Scientist: What surface of the target does this binder cover?

Colleague: A patch of strands and loops on a nuclease homologue from Cohaesibacter, where acidic and basic side chains lie beside exposed aromatic rings. Every structure and binding effect we discuss is predicted by computation, not measured.

Scientist: The target sequence is: MLRTSIVLLSFSVATSSVAMPVCGSGKRVTCVVDGDTFWLGGVKYRLKDVDTPEVRGKCRNERRLAKKATEALRGFLGRGEMQLTTYGRGYYGRVLVKVSIGGVDAGEWLIENGLARRWPDGEKWWCQ

The starting minibinder, 74 residues long, is: VNASDLSEEQQKDLRTLLYDVLQQMGQDVIDRVSLDDYDELLDILARADAQGMNLEDYDNVKRVVRRVAARKSQ

Here is the predicted structure of the unmutated complex.
């Protein structure tokens, strides 16, 4: 029973040249929520092993960086064909995922650009 | 139980959950939700998660929603 619950799914998603939007009102299909969360094909994903600043964070710097991280993820996901590998679900049901485009991992790219920290061990620095 | 009593992972996921829900309701809604309203909603959700959703939790959410809906947007 339990041995069948561990499933890693790898798949590719061809994107058009149209950039993925930031989520607005209404039903979620394909849009970016924030720097580490996006919807694709009606499924909600969270980038594995990274933490980005919260859009409704406690300090102004966190909120400013969160907007930058959201736009950065949106831009990254529109660059080309996504290679997705899923790792089950997080606490509130988001599908944990690693996404790469052209050999570049989205989470690592965000960390390198100062828009995310390594989760959970990286220091949360944005309200310092 | 408040949101701040949750683990860091739970707090992170709960904040994103609430933000996505409010954004689904519309930009005018999220613009009218203050940081204090947001924290109040988070505390309600944290309590419901720990203890199960009850009628008081539902009433509390409706109260916040009505307050937000009555507030004039800027």
């Amino acid at each position: 029973m339990l041995r069948t619950s561990i499933v890693l799914l790898s798949f590719s998603v061809a994107t058009s040249s149209v950039a993925m939007p930031v989520c607005g009102s209404g039903k979620r299909v394909t849009c970016v929520v924030d720097g580490d969360t996006f919807w694709l094909g009606g499924v909600k994903y969270r980038l594995k092993d990274v933490d980005t600043p919260e859009v409704r964070g406690k300090c102004r710097n966190e909120r400013r960086l969160a907007k930058k991280a959201t736009e950065a993820l949106r831009g990254f996901l529109g660059r080309g064909e996504m290679q997705l590998t899923t790792y089950g679900r997080g606490y509130y049901g988001r599908v944990l995922v690693k996404v790469s485009i052209g050999g570049v991992d989205a989470g690592e790219w965000l960390i390198e650009n100062g828009l995310a920290r390594r989760w959970p061990d990286g220091e949360k620095w944005w309200c310092q | 139980v408040n949101a701040s009593d949750l683990s860091e992972e739970q707090q992170k996921d709960l904040r994103t959950l609430l933000y996505d829900v409010l954004q689904q309701m519309g930009q005018d809604v999220i613009d009218r939700v203050s940081l204090d309203d947001y924290d109040e909603l988070l505390d309600i959700l944290a309590r419901a998660d720990a203890q199960g959703m009850n009628l008081e939790d539902y009433d509390n959410v409706k109260r916040v929603v009505r307050r937000v809906a009555a507030r004039k947007s800027q």

Each round is compared with the best design so far, the reference. What does the binder swap Q10Y do?

Colleague: It ranks lower. In helix 1, Q10 hydrogen-bonds to target Y91 and rests against it. With tyrosine, the binder has no reliable placement, perhaps because the ring fits poorly there.

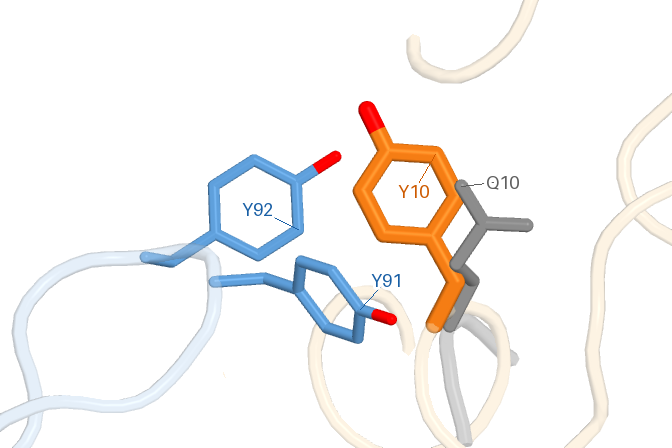
Q10Y, with the old side chain gray, the new one orange, and target Y91 and Y92 blue. Throughout, dashed lines are the polar contacts of just the one model drawn; only those that persist from model to model count as bonds in the text.

Scientist: And V33W, in a binder loop?

Colleague: Predicted affinity decreases. Binder V33 hydrogen-bonds to target R56 through its backbone, so a bigger side chain adds nothing obvious to that bond. Tryptophan may disturb the loop, though its contacts are uncertain.

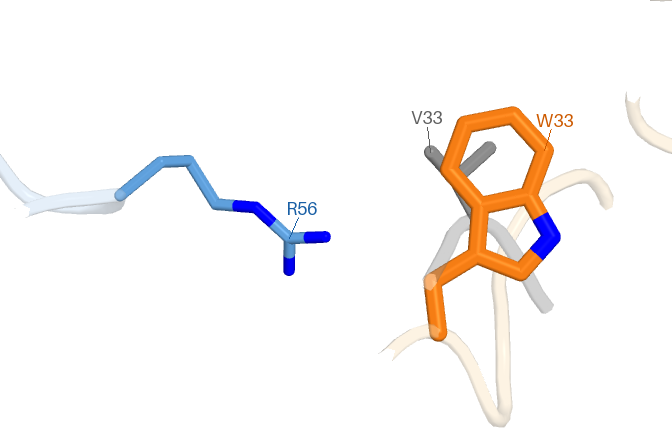
V33W overlaid on the earlier pose, beside target R56.

Scientist: What about Y19D in helix 1?

Colleague: It ranks lower. Y19 lies against target V33, V55 and R56. A short, charged aspartate would cover those valines poorly, which may be why no clear binding arrangement emerges.

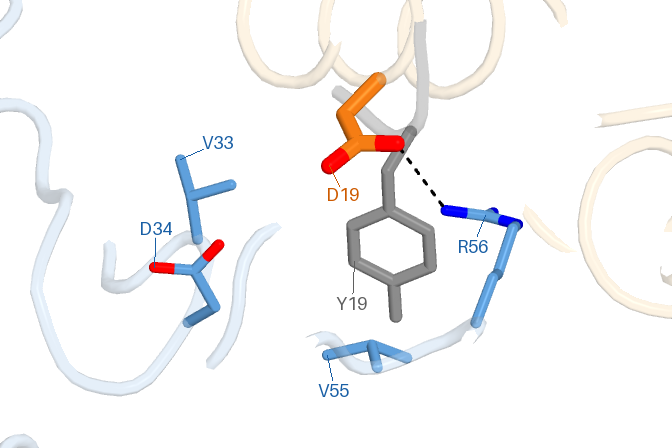
Y19D with target V33, D34, V55 and R56.

Scientist: How do E8D and V33A fare together?

Colleague: The pair ranks lower. E8, in helix 1, forms salt bridges with target R117 and K124 and touches W119. Aspartate keeps the charge with less reach, while alanine may loosen the binder's loop. The docking is uncertain, and neither swap can be singled out.

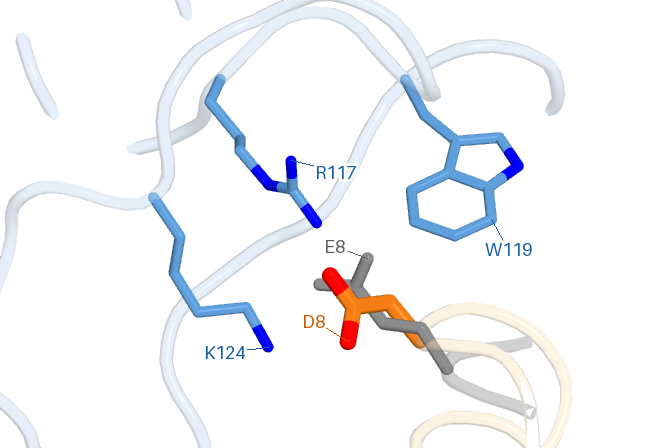
E8D with target R117, W119 and K124.

Scientist: What happens with Y19M?

Colleague: Predicted affinity decreases, and the binder's position is unresolved. Methionine is hydrophobic, yet like aspartate it falls short of tyrosine. I infer that target V33, V55 and R56 suit a broad ring.

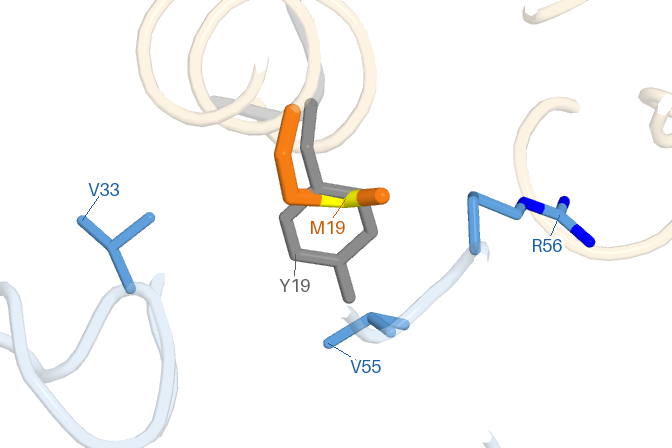
Y19M with target V33, V55 and R56.

Scientist: And Q10I with K12D?

Colleague: That round ranks lower, with no dependable docking. K12, in helix 1, forms salt bridges with target D36 and D51, which would probably repel aspartate. Isoleucine also cannot make Q10's side-chain hydrogen bond to target Y91, so either swap could contribute.

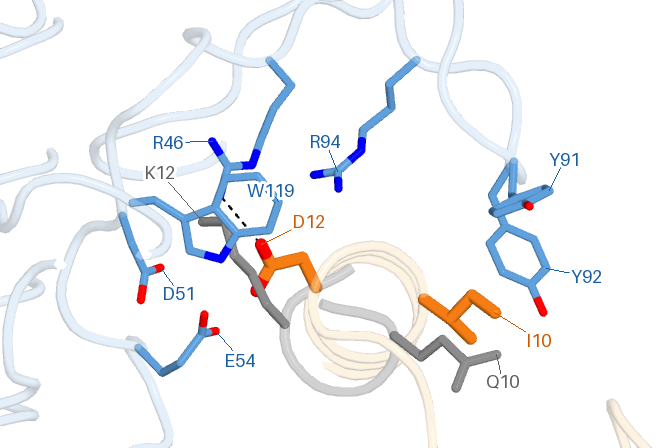
K12D and Q10I with target residues including D51, Y91, R94 and W119.

Scientist: What does S7P do?

Colleague: It ranks higher and becomes the reference. S7, in the loop before helix 1, has no consistent target contact, and proline only grazes target Y91. Binder E9 now rests on that ring, while Q10 moves its hydrogen bond from target Y91 to Y92 and lies against it. Binder E8 loses its salt bridge to target K124, and K12 its packing against target D51. Proline may help by stiffening the start of the helix.

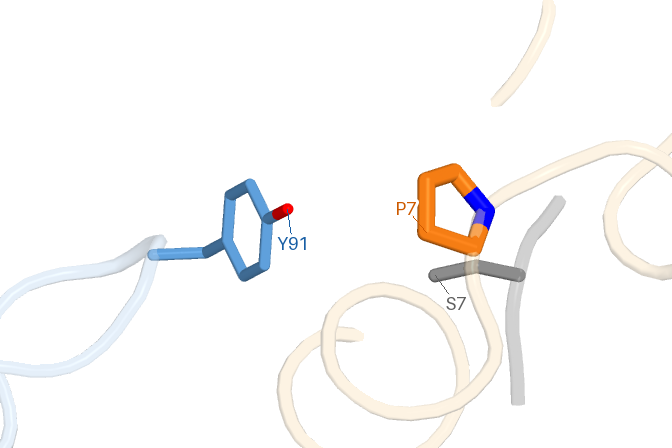
S7P beside target Y91.

Scientist: With P7 in place, what about D13Q?

Colleague: Predicted affinity decreases sharply. D13, in helix 1, forms salt bridges with target R46 and R94, hydrogen-bonds to the backbone of Y91, and touches Y91 and Y92. Glutamine leaves the binder without a clear position, plausibly because the arginines lose their countercharge.

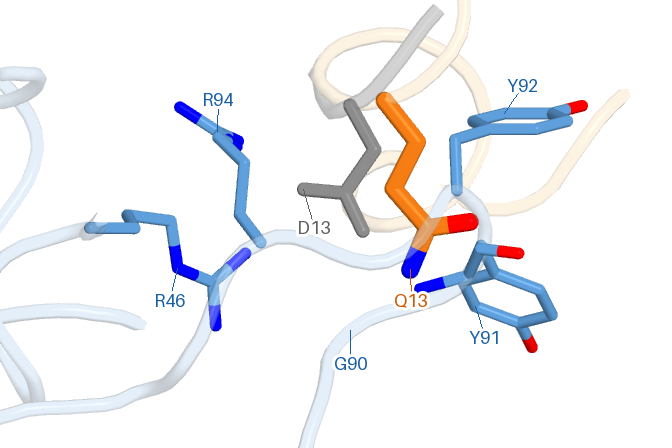
D13Q overlaid on the earlier pose, with target R46, Y91, Y92 and R94.

Scientist: And its neighbour, L14W?

Colleague: That ranks far lower. L14 sits against target Y92. Tryptophan may be too bulky for the space, though the prediction does not settle where it goes.

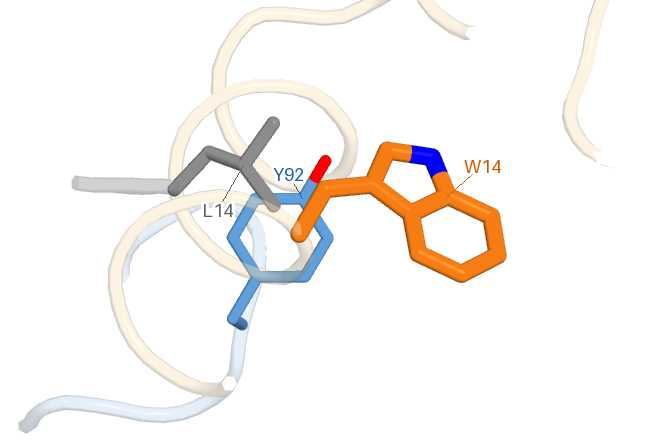
L14W overlaid on the earlier pose, beside target Y92.

Scientist: How about P7I with D49R?

Colleague: They rank far lower, and the docking is unclear. Isoleucine removes proline's backbone constraint. D49, in helix 3, hydrogen-bonds to target Y92, and arginine is longer and oppositely charged. Their effects cannot be separated here.

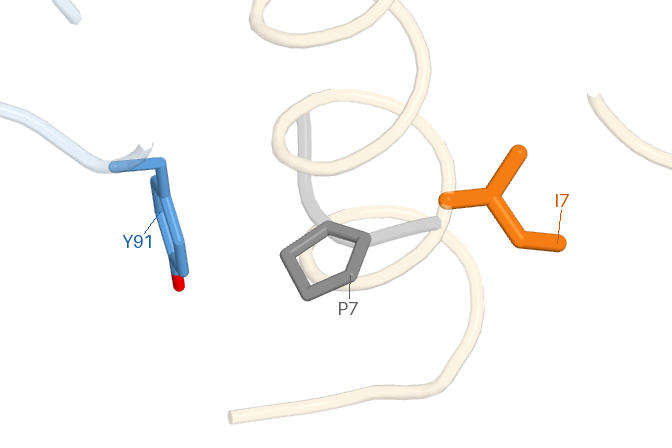
P7I overlaid on the earlier pose, beside target Y91.

Scientist: What comes of Q24A and M25E?

Colleague: A large decrease in predicted affinity. Near the end of helix 1, Q24 leans on target R28 and shares a backbone hydrogen bond with target G26, while M25 just brushes target S25. Lost packing or added charge could matter, but the new contacts are too uncertain to tell.

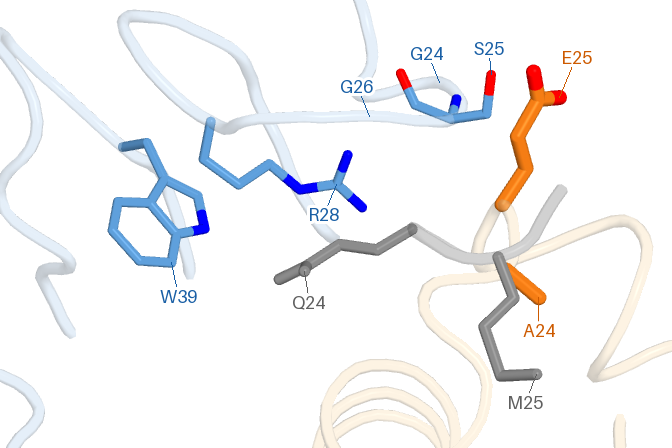
Q24A and M25E overlaid on the earlier pose, with target S25, G26 and R28.

Scientist: Suppose Q24A comes with D13L instead?

Colleague: That ranks far lower too, without a reliable placement. Leucine cannot form salt bridges with target R46 and R94, and alanine offers target R28 less surface. This fits a need for charge at binder position 13, without isolating it.

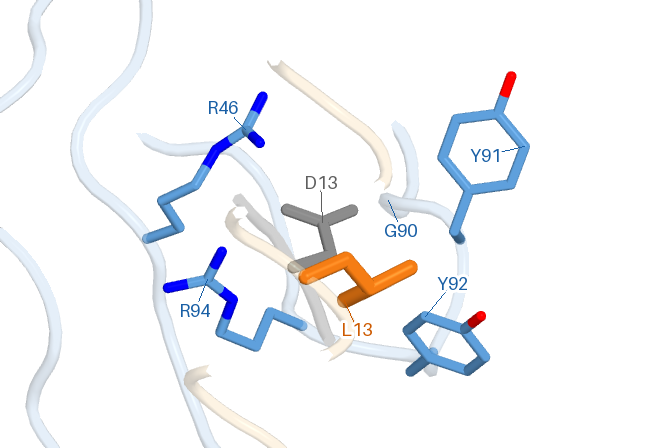
D13L overlaid on the earlier pose, with target R46, Y91, Y92 and R94.

Scientist: And D20P with Q24V?

Colleague: Predicted affinity decreases greatly. D20, in helix 1, forms salt bridges with target R28 and K44 and hydrogen-bonds to W39. Proline removes the charge and can kink a helix, while valine is a poorer helix former than glutamine. Either might explain why the complex is ill-defined.

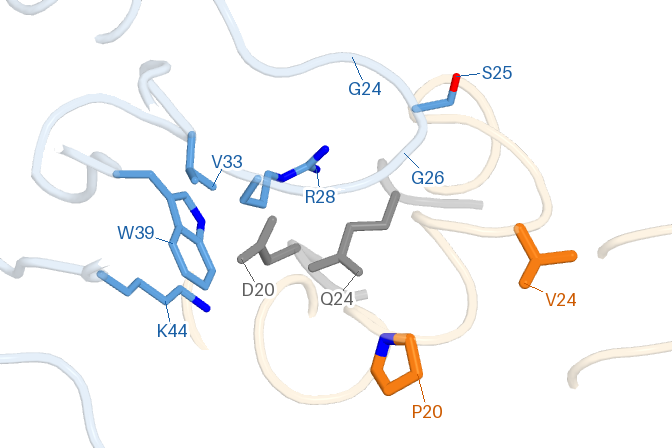
D20P and Q24V overlaid on the earlier pose, with target G26, R28, W39 and K44.

Scientist: What about K12T and M25S?

Colleague: They rank far below the reference, with no settled binding arrangement. Threonine cannot replace lysine's salt bridges to target D36 and D51, and has less reach toward target R46 and W119. That seems a larger loss than M25's light touch on target S25, but the swaps come together.

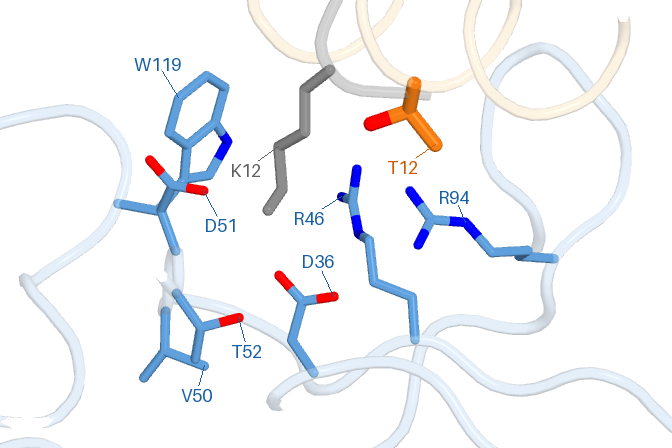
K12T overlaid on the earlier pose, with target D36, R46, D51 and W119.

Scientist: What does Y58F do, in helix 4?

Colleague: It ranks far higher and joins P7 in the reference. Y58 has no lasting target contact, and phenylalanine only skims target R28 and W39. Elsewhere, binder D13 gains packing against target R94, as do binder D49 and L55 against target Y92. Binder Y19 loses contact with target V33, and Q23 loses its packing against target C23 and its hydrogen bond to R28.

Removing the hydroxyl may spare a polar group an awkward burial and let the binder settle differently. The direct contacts alone don't explain so large a gain.

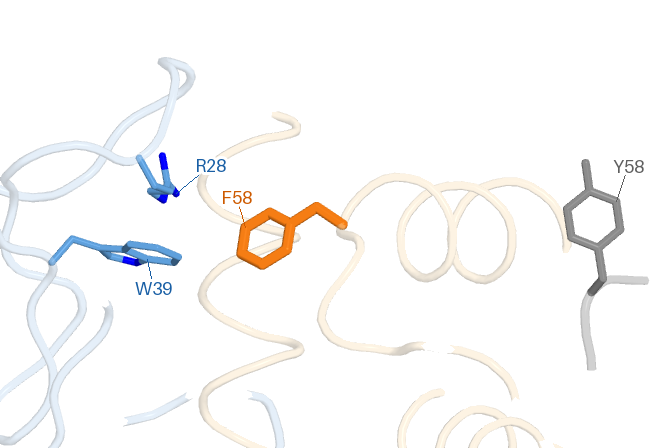
Y58F near target R28 and W39, with the old binder overlaid on the new pose.

Scientist: And E9Q, in helix 1?

Colleague: It ranks about level, so the reference keeps E9. Glutamine gives up the salt bridge to target R46 but retains the packing against target Y91 and W119 and the hydrogen bond to W119. Binder T16 gains a hydrogen bond to target D34. The charge at position 9 appears dispensable.

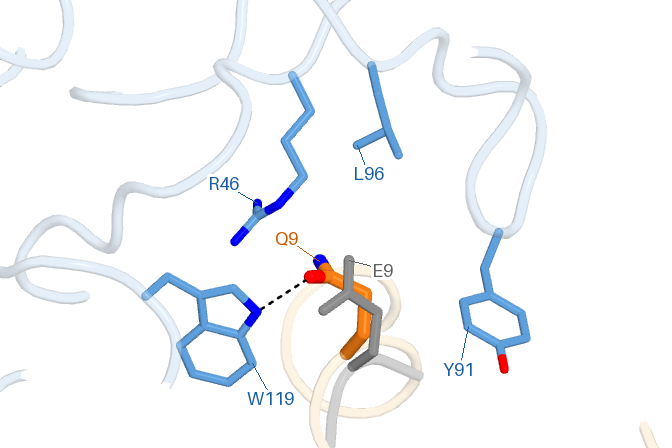
E9Q with target R46, Y91, L96 and W119.

Scientist: How do Q10H and T16Q compare?

Colleague: Predicted affinity decreases. Histidine preserves Q10's contacts with target Y91 and Y92. Further along helix 1, T16 rests against target T37 and R94, and glutamine trades the T37 packing for a hydrogen bond. Other contacts appear, including binder Y19 against target V33, but binder E9 and D13 lose packing against target W119 and R94 respectively, and binder E56 loses its hydrogen bond to target G93. The losses may outweigh the gains, though neither swap is isolated.

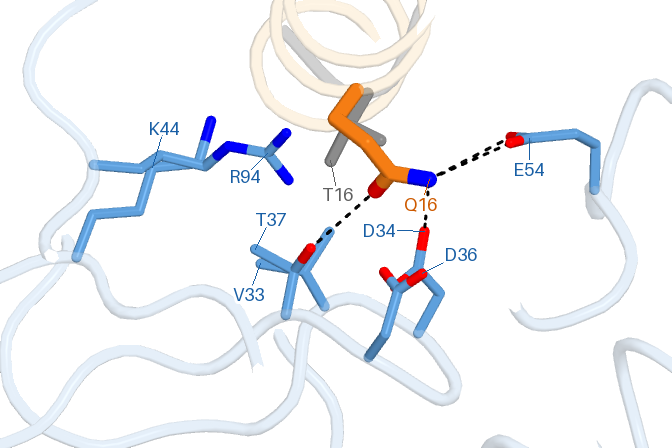
T16Q with target residues including D34, T37 and R94.

Scientist: What about D13P?

Colleague: It ranks far lower, and the binder cannot be placed with confidence. Proline removes the salt bridges to target R46 and R94 and may distort helix 1. It shares that loss of charge with glutamine and leucine, which suggests a common cause.

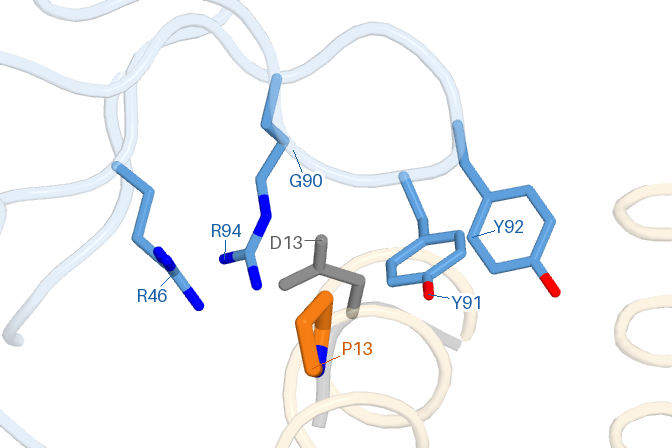
D13P overlaid on the earlier pose, with target R46, Y91, Y92 and R94.

Scientist: And L17Q with D49W?

Colleague: Predicted affinity increases, and both swaps enter the reference. L17, in helix 1, lies against target Y92. Glutamine keeps that contact and adds hydrogen bonds to target K44 and R94. W49 gives up aspartate's hydrogen bond to target Y92 and only brushes the ring. Binder F58 now rests on target R28, while binder E56 loses its hydrogen bond to target G93. An amide seems well suited beside those basic residues, but the credit belongs to the pair.

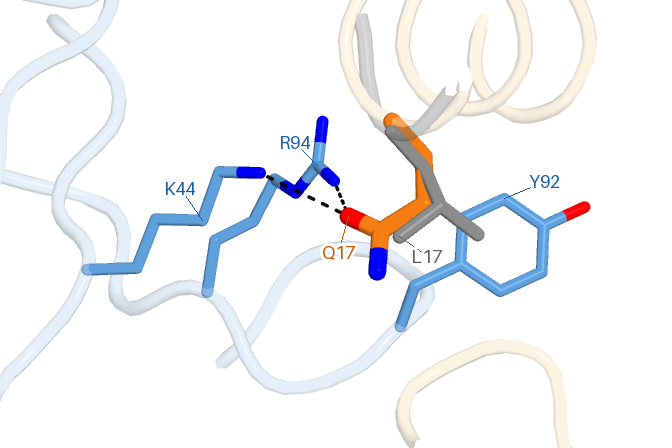
L17Q with target K44, Y92 and R94.

Scientist: Which design ranks highest overall?

Colleague: The one carrying S7P, L17Q, D49W and Y58F. It ranks far above the start, and its interface is confidently predicted.

Its sequence is: VNASDLPEEQQKDLRTQLYDVLQQMGQDVIDRVSLDDYDELLDILARAWAQGMNLEDFDNVKRVVRRVAARKSQ

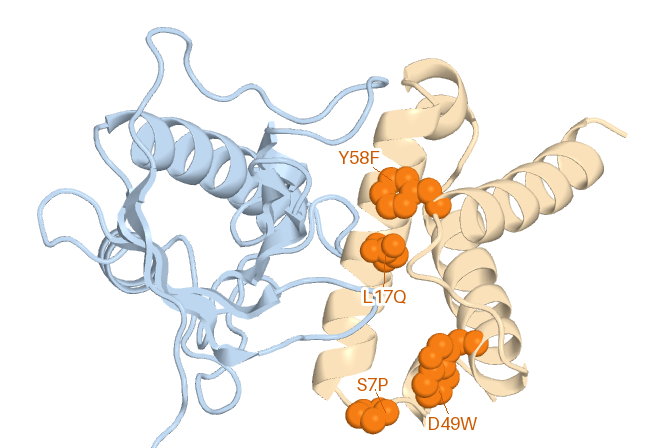
The whole final complex, with the target pale blue, the binder pale orange, and the side chains changed by S7P, L17Q, D49W and Y58F as orange spheres.

Scientist: So what does this target want from a binder?

Colleague: The predictions favor a helix 1 that matches the target's charges: a long, positive K12 for target D36 and D51, an acidic D13 for target R46 and R94, and an acidic D20 for target R28 and K44. Between them, binder Q17 offers an amide to target K44 and R94, although its benefit is seen only alongside W49. Binder position 9 accepts an acid or an amide.

They also favor moderately sized side chains, binder Q10 and L14, at the target's Y91 and Y92 patch, and an aromatic Y19 against target V55 and R56. The binder's loop backbone at V33 and S34 holds that same arginine. At the edges, proline at binder position 7 and phenylalanine at 58 are preferred despite modest direct contact.

The predictions argue against removing or reversing the charges at binder positions 12, 13 and 20, putting proline inside helix 1, replacing the ring at 19, or placing large aromatics at 10, 14 or 33. Shortening Q24 also looks unfavorable, though for positions 12, 20 and 24 the evidence comes only from paired swaps.